Side-chain substitutions in a nanobody modelled against a CENP-V/GFA domain protein

The target was a CENP-V/GFA domain-containing protein from Alphaproteobacteria: MSEDKKIKAGSCLCGAVKFEVAGPLREIIMCHCTMCQKSSGHHFAATAANTTDLHVSDSGSLKWFKSSEYAERGFCSSCGSSLFWRMHGRDTTSILMGSFDEDIKLPVSSHVFMGERKSYYTPDASIIGHDTYPKGS

The starting binder was a 117-residue nanobody (VHH): QVQLQESGGGLVEAGGSLRLSCLGSGLKYPLFLRGWFRQAPGKEREFVASIFLHYDETNYADSVKGRFTISRDNAKNTVYLQMSSLKPEDTAVYYCAGEDIYYRTVWGQGTQVTVSS

This is the structural model for those sequences.
Amino acid sequence: MSEDKKIKAGSCLCGAVKFEVAGPLREIIMCHCTMCQKSSGHHFAATAANTTDLHVSDSGSLKWFKSSEYAERGFCSSCGSSLFWRMHGRDTTSILMGSFDEDIKLPVSSHVFMGERKSYYTPDASIIGHDTYPKGS
Amino acid sequence: QVQLQESGGGLVEAGGSLRLSCLGSGLKYPLFLRGWFRQAPGKEREFVASIFLHYDETNYADSVKGRFTISRDNAKNTVYLQMSSLKPEDTAVYYCAGEDIYYRTVWGQGTQVTVSS
Repeated sequence: MSEDKKIKAGSCLCGAVKFEVAGPLREIIMCHCTMCQKSSGHHFAATAANTTDLHVSDSGSLKWFKSSEYAERGFCSSCGSSLFWRMHGRDTTSILMGSFDEDIKLPVSSHVFMGERKSYYTPDASIIGHDTYPKGS
Repeated sequence: QVQLQESGGGLVEAGGSLRLSCLGSGLKYPLFLRGWFRQAPGKEREFVASIFLHYDETNYADSVKGRFTISRDNAKNTVYLQMSSLKPEDTAVYYCAGEDIYYRTVWGQGTQVTVSS
């Protein structure tokens, strides 16, 4: 059975922001950048979906923080949960893996911004890591 | 000290074309993402286009898709914006910008583009 055919649901901690994804998900990227550390309290794992496949419902709790001139981070203003990341002009939205309600069976493809990693943890050495962002394929 | 410098702005008739250039020099940290923003009188600065310096992804605001093309020449440390099918609403000061590995934005001083009807 194709994972692409299943609707995958997620939410923030308090449930005020809910979402569903109906479509393919990108393999997981682990981001160790300083902004991801500060926004999550560690580093974070994210997949991505076509933005048109991502359907969010909330009562005004979803807010977007302009984390740079090029990108925004979506979070729940009621409970503080970090949920999304998006770049201006890009057709996809990144979804933090911790926000899904079920265990999503996706492989981790890489670690990015490893040059900003803190020493208190050691990532899986069998997965490719980049000091910054990977070069084009 | 100016670390990003725009050039190529000017006055052009509607339907015309311009190519903007953004030269980088003396940068404190490597950039990984560069792009263009614009600000029309009385409006907030808005995103126009971006390009990653180390792989082939470009992104565009909906208002310029199909008319503008961003490109790069890494050997010259230069990013270009080819603007075609220009409209009076494209009139603005165009700023190039880069994001460094510490997520700080480096801005140019801007170049005026004026599109006459």

The site comprised target residues Cys33 to Met35, Ser68 to Tyr70, Met87 to Asp91, Phe113, Glu116 and the C-terminal stretch from Thr132 to Ser137, most of them in loops. Residues are numbered sequentially along each chain, without an antibody scheme. All structures and binding outcomes described here were computer predictions, not measurements. Each trial was built on, and compared with, the best design so far, termed the parent sequence.

Trial 1. His54Asn replaced a CDR2 residue whose backbone hydrogen-bonded to that of target Gly136. The predicted call was better, and the variant became the parent sequence. Asn54 lacked that bond and only grazed target Tyr133 and Pro134. The contacts did not explain the gain, although a smaller polar residue may have suited the target's tail.

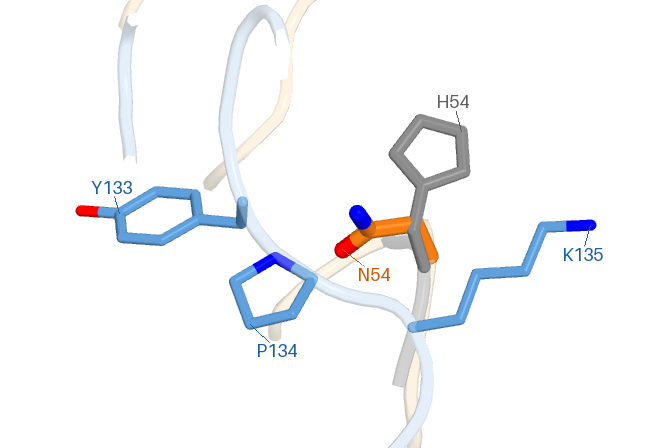
His54Asn near target Tyr133, Pro134 and Lys135, with the old side chain gray, the new one orange and target residues blue. Dashes in these pictures mark polar contacts in a single prediction; only those that persist from model to model count as bonds in the text.

Trial 2. Phe32Ile altered a CDR1 residue that had no consistent contact with the target. Predicted affinity showed no real departure from the parent sequence, which was retained. Ile32 also made no lasting contact, so exchanging one hydrophobic group for another probably mattered little here.

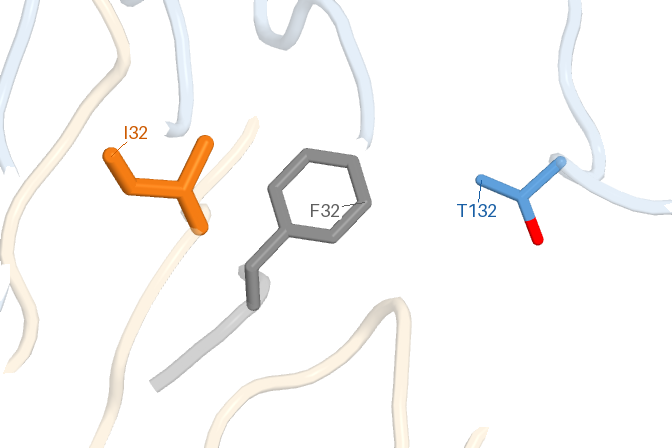
Phe32Ile with target Thr132.

Trial 3. Phe52Tyr in CDR2 was combined with Gly98Glu and Tyr103Leu in CDR3. Phe52 had rested against target Met87 and Tyr133, Gly98 had brushed target Tyr70, and Tyr103 had covered target Cys33, Met35 and Phe113. Modelled affinity stood far below that of the parent sequence, and no reliable binding geometry emerged. A charged side chain introduced near Tyr70 was one plausible cause, but the three effects could not be separated.

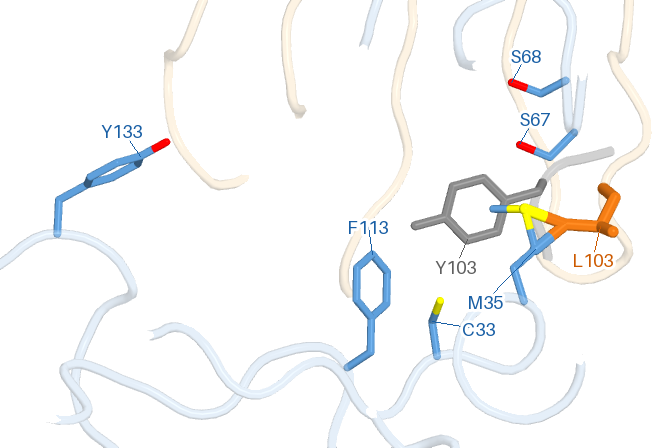
Tyr103Leu with target Cys33, Met35, Ser67, Ser68, Phe113 and Tyr133.

Trial 4. Leu33Ser, Asn59Thr and Gly98Pro were introduced together. Leu33 in CDR1 had packed against target Tyr70, Gly98 had touched it lightly, and Asn59 in CDR2 had lain against target Gly89 and Arg90. The prediction was far worse, and the nanobody could not be placed with confidence. Serine may have withdrawn hydrophobic cover from Tyr70, and proline may have distorted the base of CDR3, but neither was tested alone.

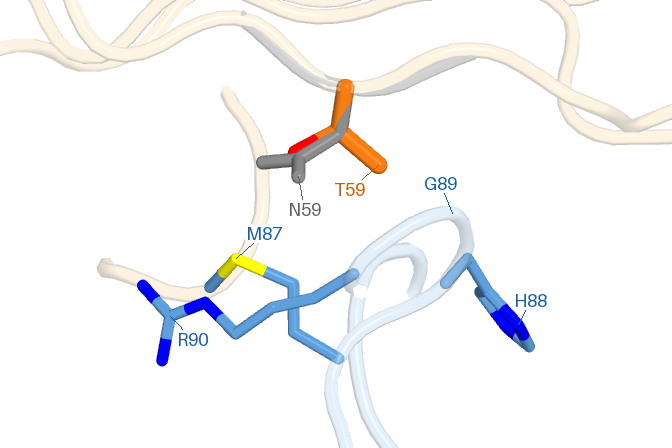
Asn59Thr, laid onto the earlier design's pose, with target Met87, His88, Gly89 and Arg90.

Trial 5. Gly35Ala added a methyl group to a CDR1 residue whose backbone hydrogen-bonded to target Tyr70. Computed affinity declined steeply from the parent sequence, leaving no dependable model of the complex. Such a large effect from so small a change suggested that the tyrosine needed the space left by glycine to reach the binder's backbone.

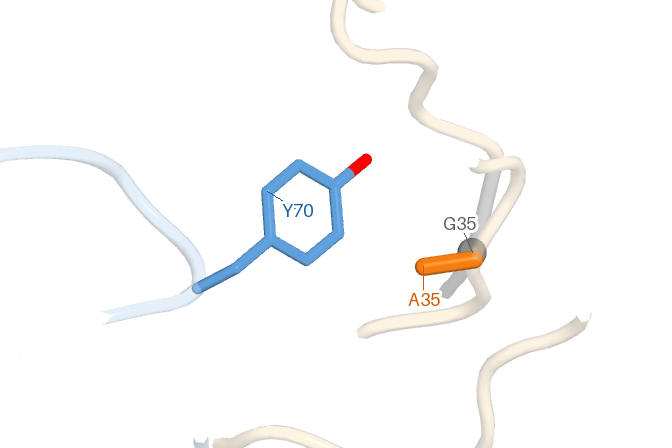
Gly35Ala with target Tyr70.

Trial 6. Gly35Phe and Ser50Gly changed two neighbours of target Tyr70: the hydrogen-bonding glycine and a CDR2 serine that lay against the ring. Expected affinity stood far beneath that of the parent sequence, and the binding mode was unresolved. Phenylalanine probably occupied the tyrosine's space, and any room freed at position 50 did not compensate.

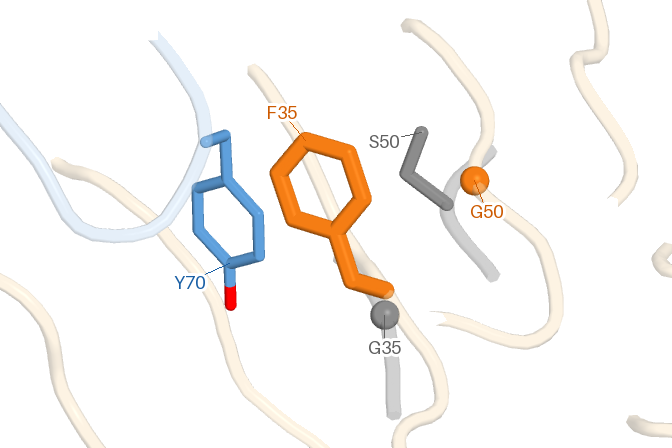
Gly35Phe and Ser50Gly with target Tyr70.

Trial 7. Ile101Tyr and Tyr103Gly moved an aromatic ring within CDR3. Ile101 had contacted target Thr132, and Tyr103 the patch of target Cys33, Met35 and Phe113. The predicted call was no appreciable difference, and the parent sequence was kept. Gly103 only skimmed target Met35, Ser67 and Ser68, but Tyr101 reached target Phe113 as well as Thr132, and binder Tyr102 settled against target Thr34. This new packing may have offset the missing ring.

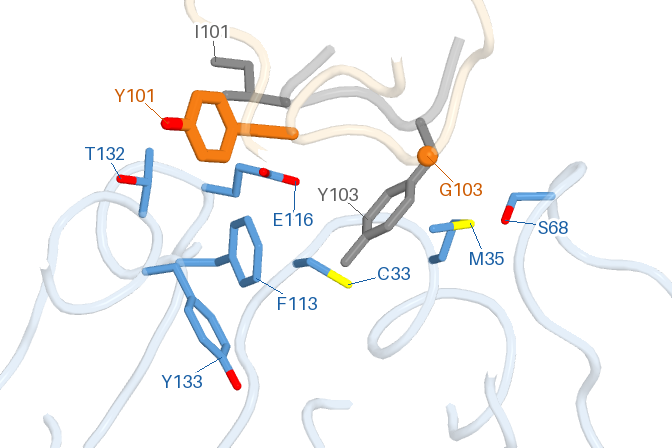
Tyr103Gly and Ile101Tyr with target Cys33, Met35, Ser68, Phe113, Glu116, Thr132 and Tyr133.

Trial 8. Glu57Arg reversed the charge of a CDR2 residue that formed a salt bridge with target Arg90. Predicted affinity fell sharply relative to the parent sequence, and no credible pose was obtained. The likely reason was that an attractive ion pair had given way to two mutually repelling arginines.

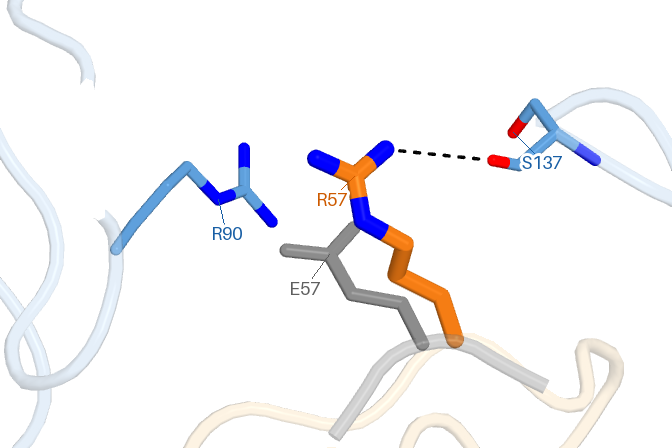
Glu57Arg with target Arg90 and Ser137.

Trial 9. Phe32Ile was paired with Tyr103Phe. Phe32 had made no regular contact, whereas Tyr103 had lain on target Cys33, Met35 and Phe113. Modelled affinity stood about level with that of the parent sequence, which remained in place. Ile32 now met target Tyr133, and Phe103 preserved the tyrosine's packing, suggesting that this nonpolar patch had little need of the hydroxyl.

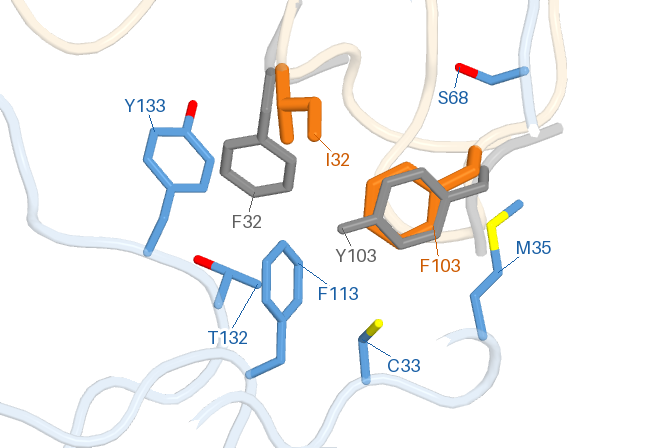
Tyr103Phe and Phe32Ile with target Cys33, Met35, Ser68, Phe113, Thr132 and Tyr133.

Trial 10. Arg34Met in CDR1 accompanied Tyr102Arg in CDR3. Arg34 had only grazed target Tyr70, and Tyr102 had no persistent partner. The prediction was better, and both substitutions entered the parent sequence. Met34 remained marginal to Tyr70 and Arg102 made no stable contact, so direct interactions did not account for the result. An indirect effect on the loops was possible, but neither substitution could be credited individually.

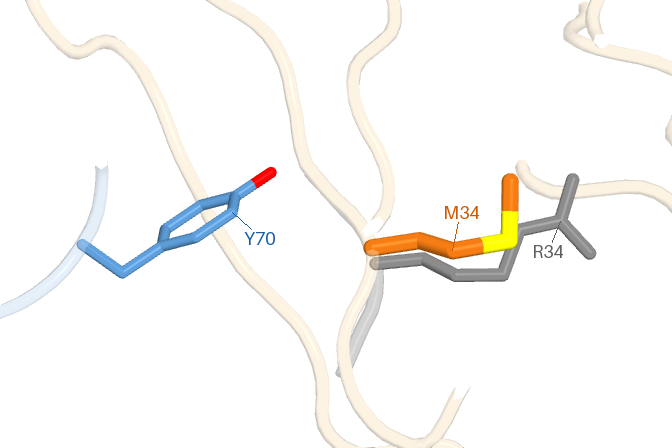
Arg34Met with target Tyr70.

Trial 11. Tyr103Phe was tested alone. In the updated parent sequence, Tyr103 packed against target Cys33, Met35 and Glu116 and hydrogen-bonded to the glutamate. Computed affinity did not move appreciably, and the substitution was set aside. Phe103 gave up Glu116 but covered target Cys33, Met35 and Phe113, while binder Ile101 gained contact with target Thr132. Nonpolar packing appeared to balance the lost hydrogen bond.

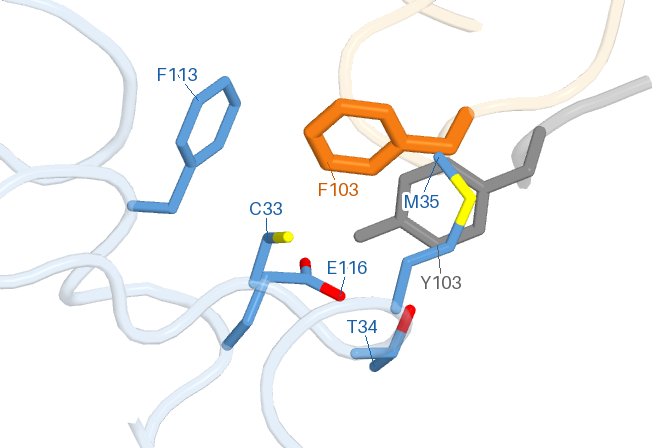
Tyr103Phe with target Cys33, Thr34, Met35, Phe113 and Glu116.

Trial 12. Asn54Ser and Ile101Asp altered two peripheral residues. Asn54 had brushed target Thr132, Tyr133 and Lys135, and Ile101 had brushed target Glu116. Expected affinity stood roughly equal to that of the parent sequence, which was retained. Ser54 lightly touched target Gly136, and Asp101 stayed at the edge of Glu116. Binder Phe32 gained packing against target Thr132, while Tyr103 lost its hydrogen bond to Glu116, and these changes may have cancelled.

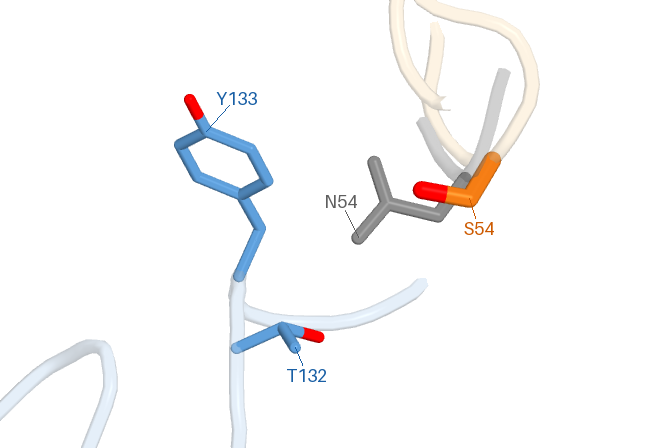
Asn54Ser with target Thr132 and Tyr133.

Trial 13. Asn59Thr, now on its own, replaced the residue lying against target Gly89 and Arg90. The predicted call was worse. Thr59 kept both contacts and added a hydrogen bond to the backbone of target His88, so the contacts left the decline unexplained. Its branched side chain may have fitted this loop less comfortably than asparagine did.

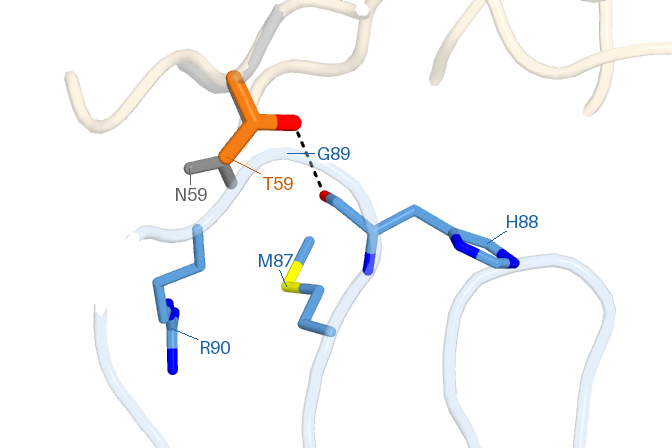
Asn59Thr with target Met87, His88, Gly89 and Arg90.

Trial 14. Phe52Ile and Tyr55Ser removed two aromatic rings from CDR2. Both had packed against target Tyr133, and Phe52 also against target Met87. Predicted affinity showed little departure from the parent sequence, and neither substitution was adopted. Ile52 held both partners, Ser55 merely skirted target Pro134 to Gly136, and binder Asn54 gained a hydrogen bond to the Tyr133 backbone. An aliphatic group therefore seemed sufficient at position 52, and the new bond may have made up for the ring at 55.

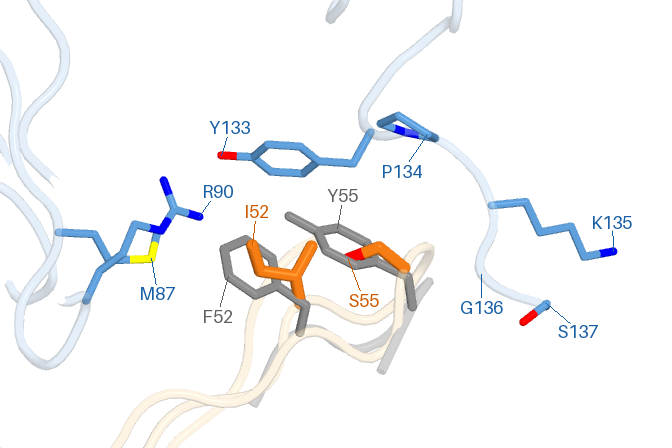
Tyr55Ser and Phe52Ile with target Met87, Arg90 and Tyr133 to Ser137.

Trial 15. Phe32Ile, Asp56Pro and Arg102Tyr were combined. Phe32 by now rested on target Tyr133, while Asp56 in CDR2 and Arg102 had no steady partners. Modelled affinity stood close to that of the parent sequence, which was unchanged. Ile32 kept the Tyr133 contact, although binder Tyr55 lost its own; Pro56 grazed target Ser137, and Tyr102 remained unengaged. The tolerated reversion hinted that Arg102 had not been essential in trial 10, though the accompanying changes left this uncertain.

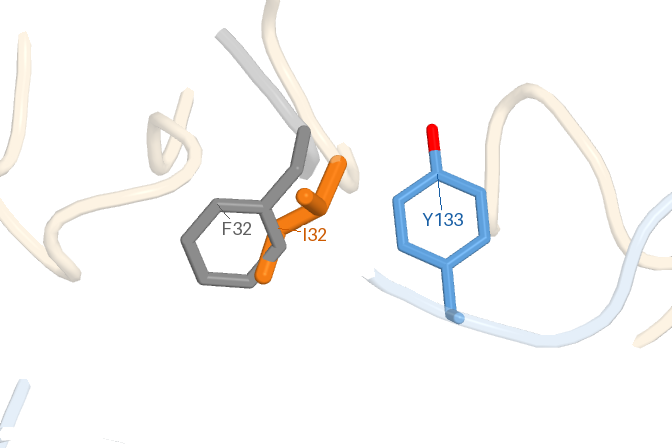
Phe32Ile with target Tyr133.

Trial 16. Asn54Ser, Ile101Asp and Tyr103Phe brought together the substitutions of trials 11 and 12. Asn54 had lain loosely beside the target's tail and Ile101 beside target Glu116, while Tyr103 had hydrogen-bonded to Glu116 and packed against it, Cys33 and Met35. The prediction was better, and all three passed into the parent sequence. Ser54 formed a backbone-to-backbone hydrogen bond with target Gly136, Phe103 covered target Cys33, Met35 and Phe113, and binder Phe32 reached target Thr132. Asp101 sat near the like-charged Glu116, normally an unfavourable arrangement. Since neither subset had helped separately, the gain appeared to depend on the combination, perhaps because phenylalanine had no hydrogen bond for the aspartate to disturb.

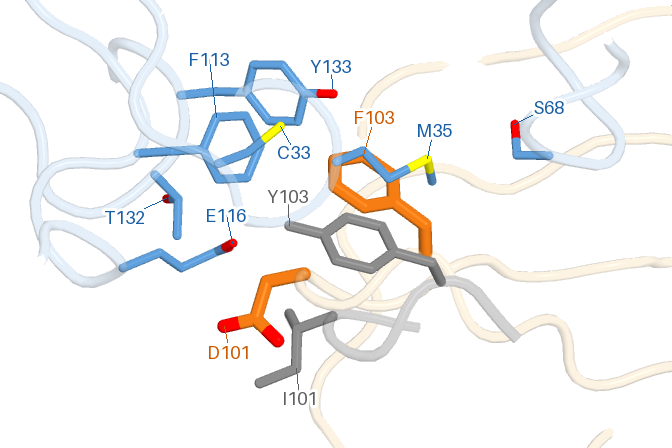
Tyr103Phe and Ile101Asp with target Cys33, Met35, Ser68, Phe113, Glu116, Thr132 and Tyr133.

Trial 17. Gly35Val placed a branched side chain on the residue whose backbone bonded to target Tyr70. Computed affinity dropped greatly from the parent sequence, and no trustworthy complex was produced. As with alanine and phenylalanine, crowding of the tyrosine was the likely cause.

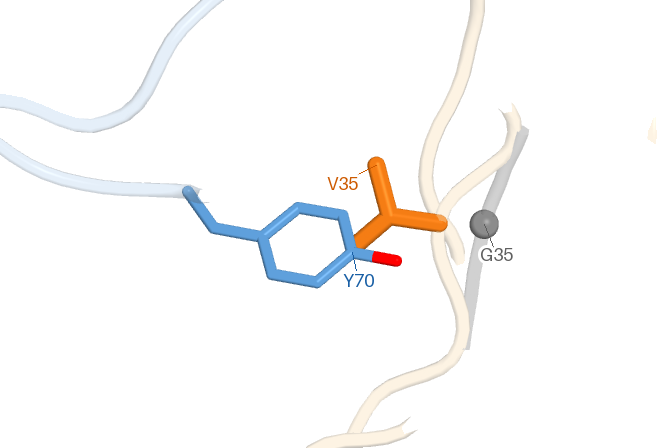
Gly35Val, laid onto the earlier design's pose, with target Tyr70.

Trial 18. Gly35Ile was paired with Asp101Tyr, changing the backbone partner of target Tyr70 and the acid near target Glu116. Expected affinity stood far below that of the parent sequence. Tyr101 packed against target Phe113 and Thr132. Ile35 touched Tyr70 without the hydrogen bond, framework residues Phe37 and Phe47 lost hold of that ring, and binder Phe32 moved to it from Thr132. Framework Arg45 formed a salt bridge with target Glu69 but also approached the like-charged target Lys66. Displacement of Tyr70 by isoleucine was the likelier cause, given the other results at position 35 and the tolerance of Tyr101 in trial 7.

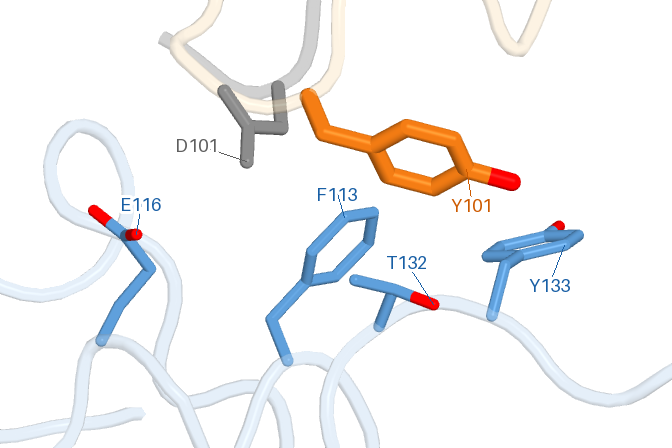
Asp101Tyr with target Phe113, Glu116, Thr132 and Tyr133.

The best design overall came from trial 16 and differed from the start by Arg34Met, His54Ser, Ile101Asp, Tyr102Arg and Tyr103Phe. Its predicted binding was far better than that of the starting nanobody, and its interface was modelled with moderate confidence. In that model, Arg102 formed a salt bridge with target Glu116, possibly offsetting the repulsion from Asp101, and the backbone of binder Asp56 bonded to that of target Ser137.

The final sequence was: QVQLQESGGGLVEAGGSLRLSCLGSGLKYPLFLMGWFRQAPGKEREFVASIFLSYDETNYADSVKGRFTISRDNAKNTVYLQMSSLKPEDTAVYYCAGEDDRFRTVWGQGTQVTVSS

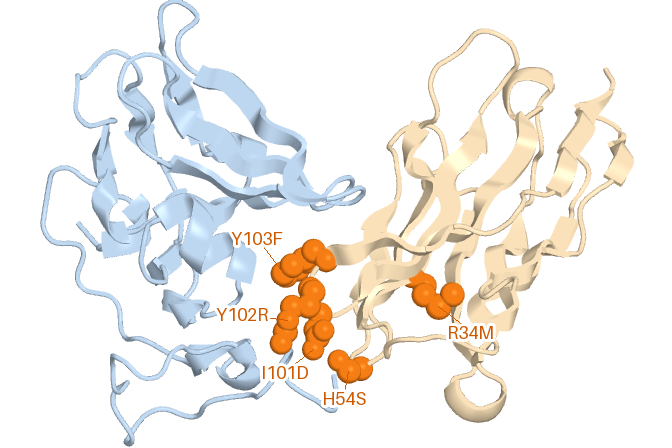
The final complex, with the target pale blue, the binder pale orange and side chains that differ from the start as orange spheres.

Above all, the predictions favoured a binder that left room for target Tyr70. The ring was enclosed by binder Leu33, Phe37, Phe47, Ser50 and Glu99, and the residue hydrogen-bonded to the backbones of Gly35 and Ala97. They also favoured an acid at position 57 opposite target Arg90, and asparagine over threonine at 59. Binder Lys65 paired with target Asp91 throughout the start and final models, but was never varied.

The periphery was more permissive. Phenylalanine or tyrosine at 103 suited the patch of target Cys33, Met35 and Phe113, and phenylalanine or isoleucine at 32 and 52 suited the surface around target Tyr133. The best-rated combination added a small polar residue at 54 beside the target's tail, together with Met34, Asp101 and Arg102. The changes to avoid, according to the predictions, were a side chain at 35 and a positive charge at 57. Replacing Gly98 also warranted caution, although it was tested only alongside other substitutions.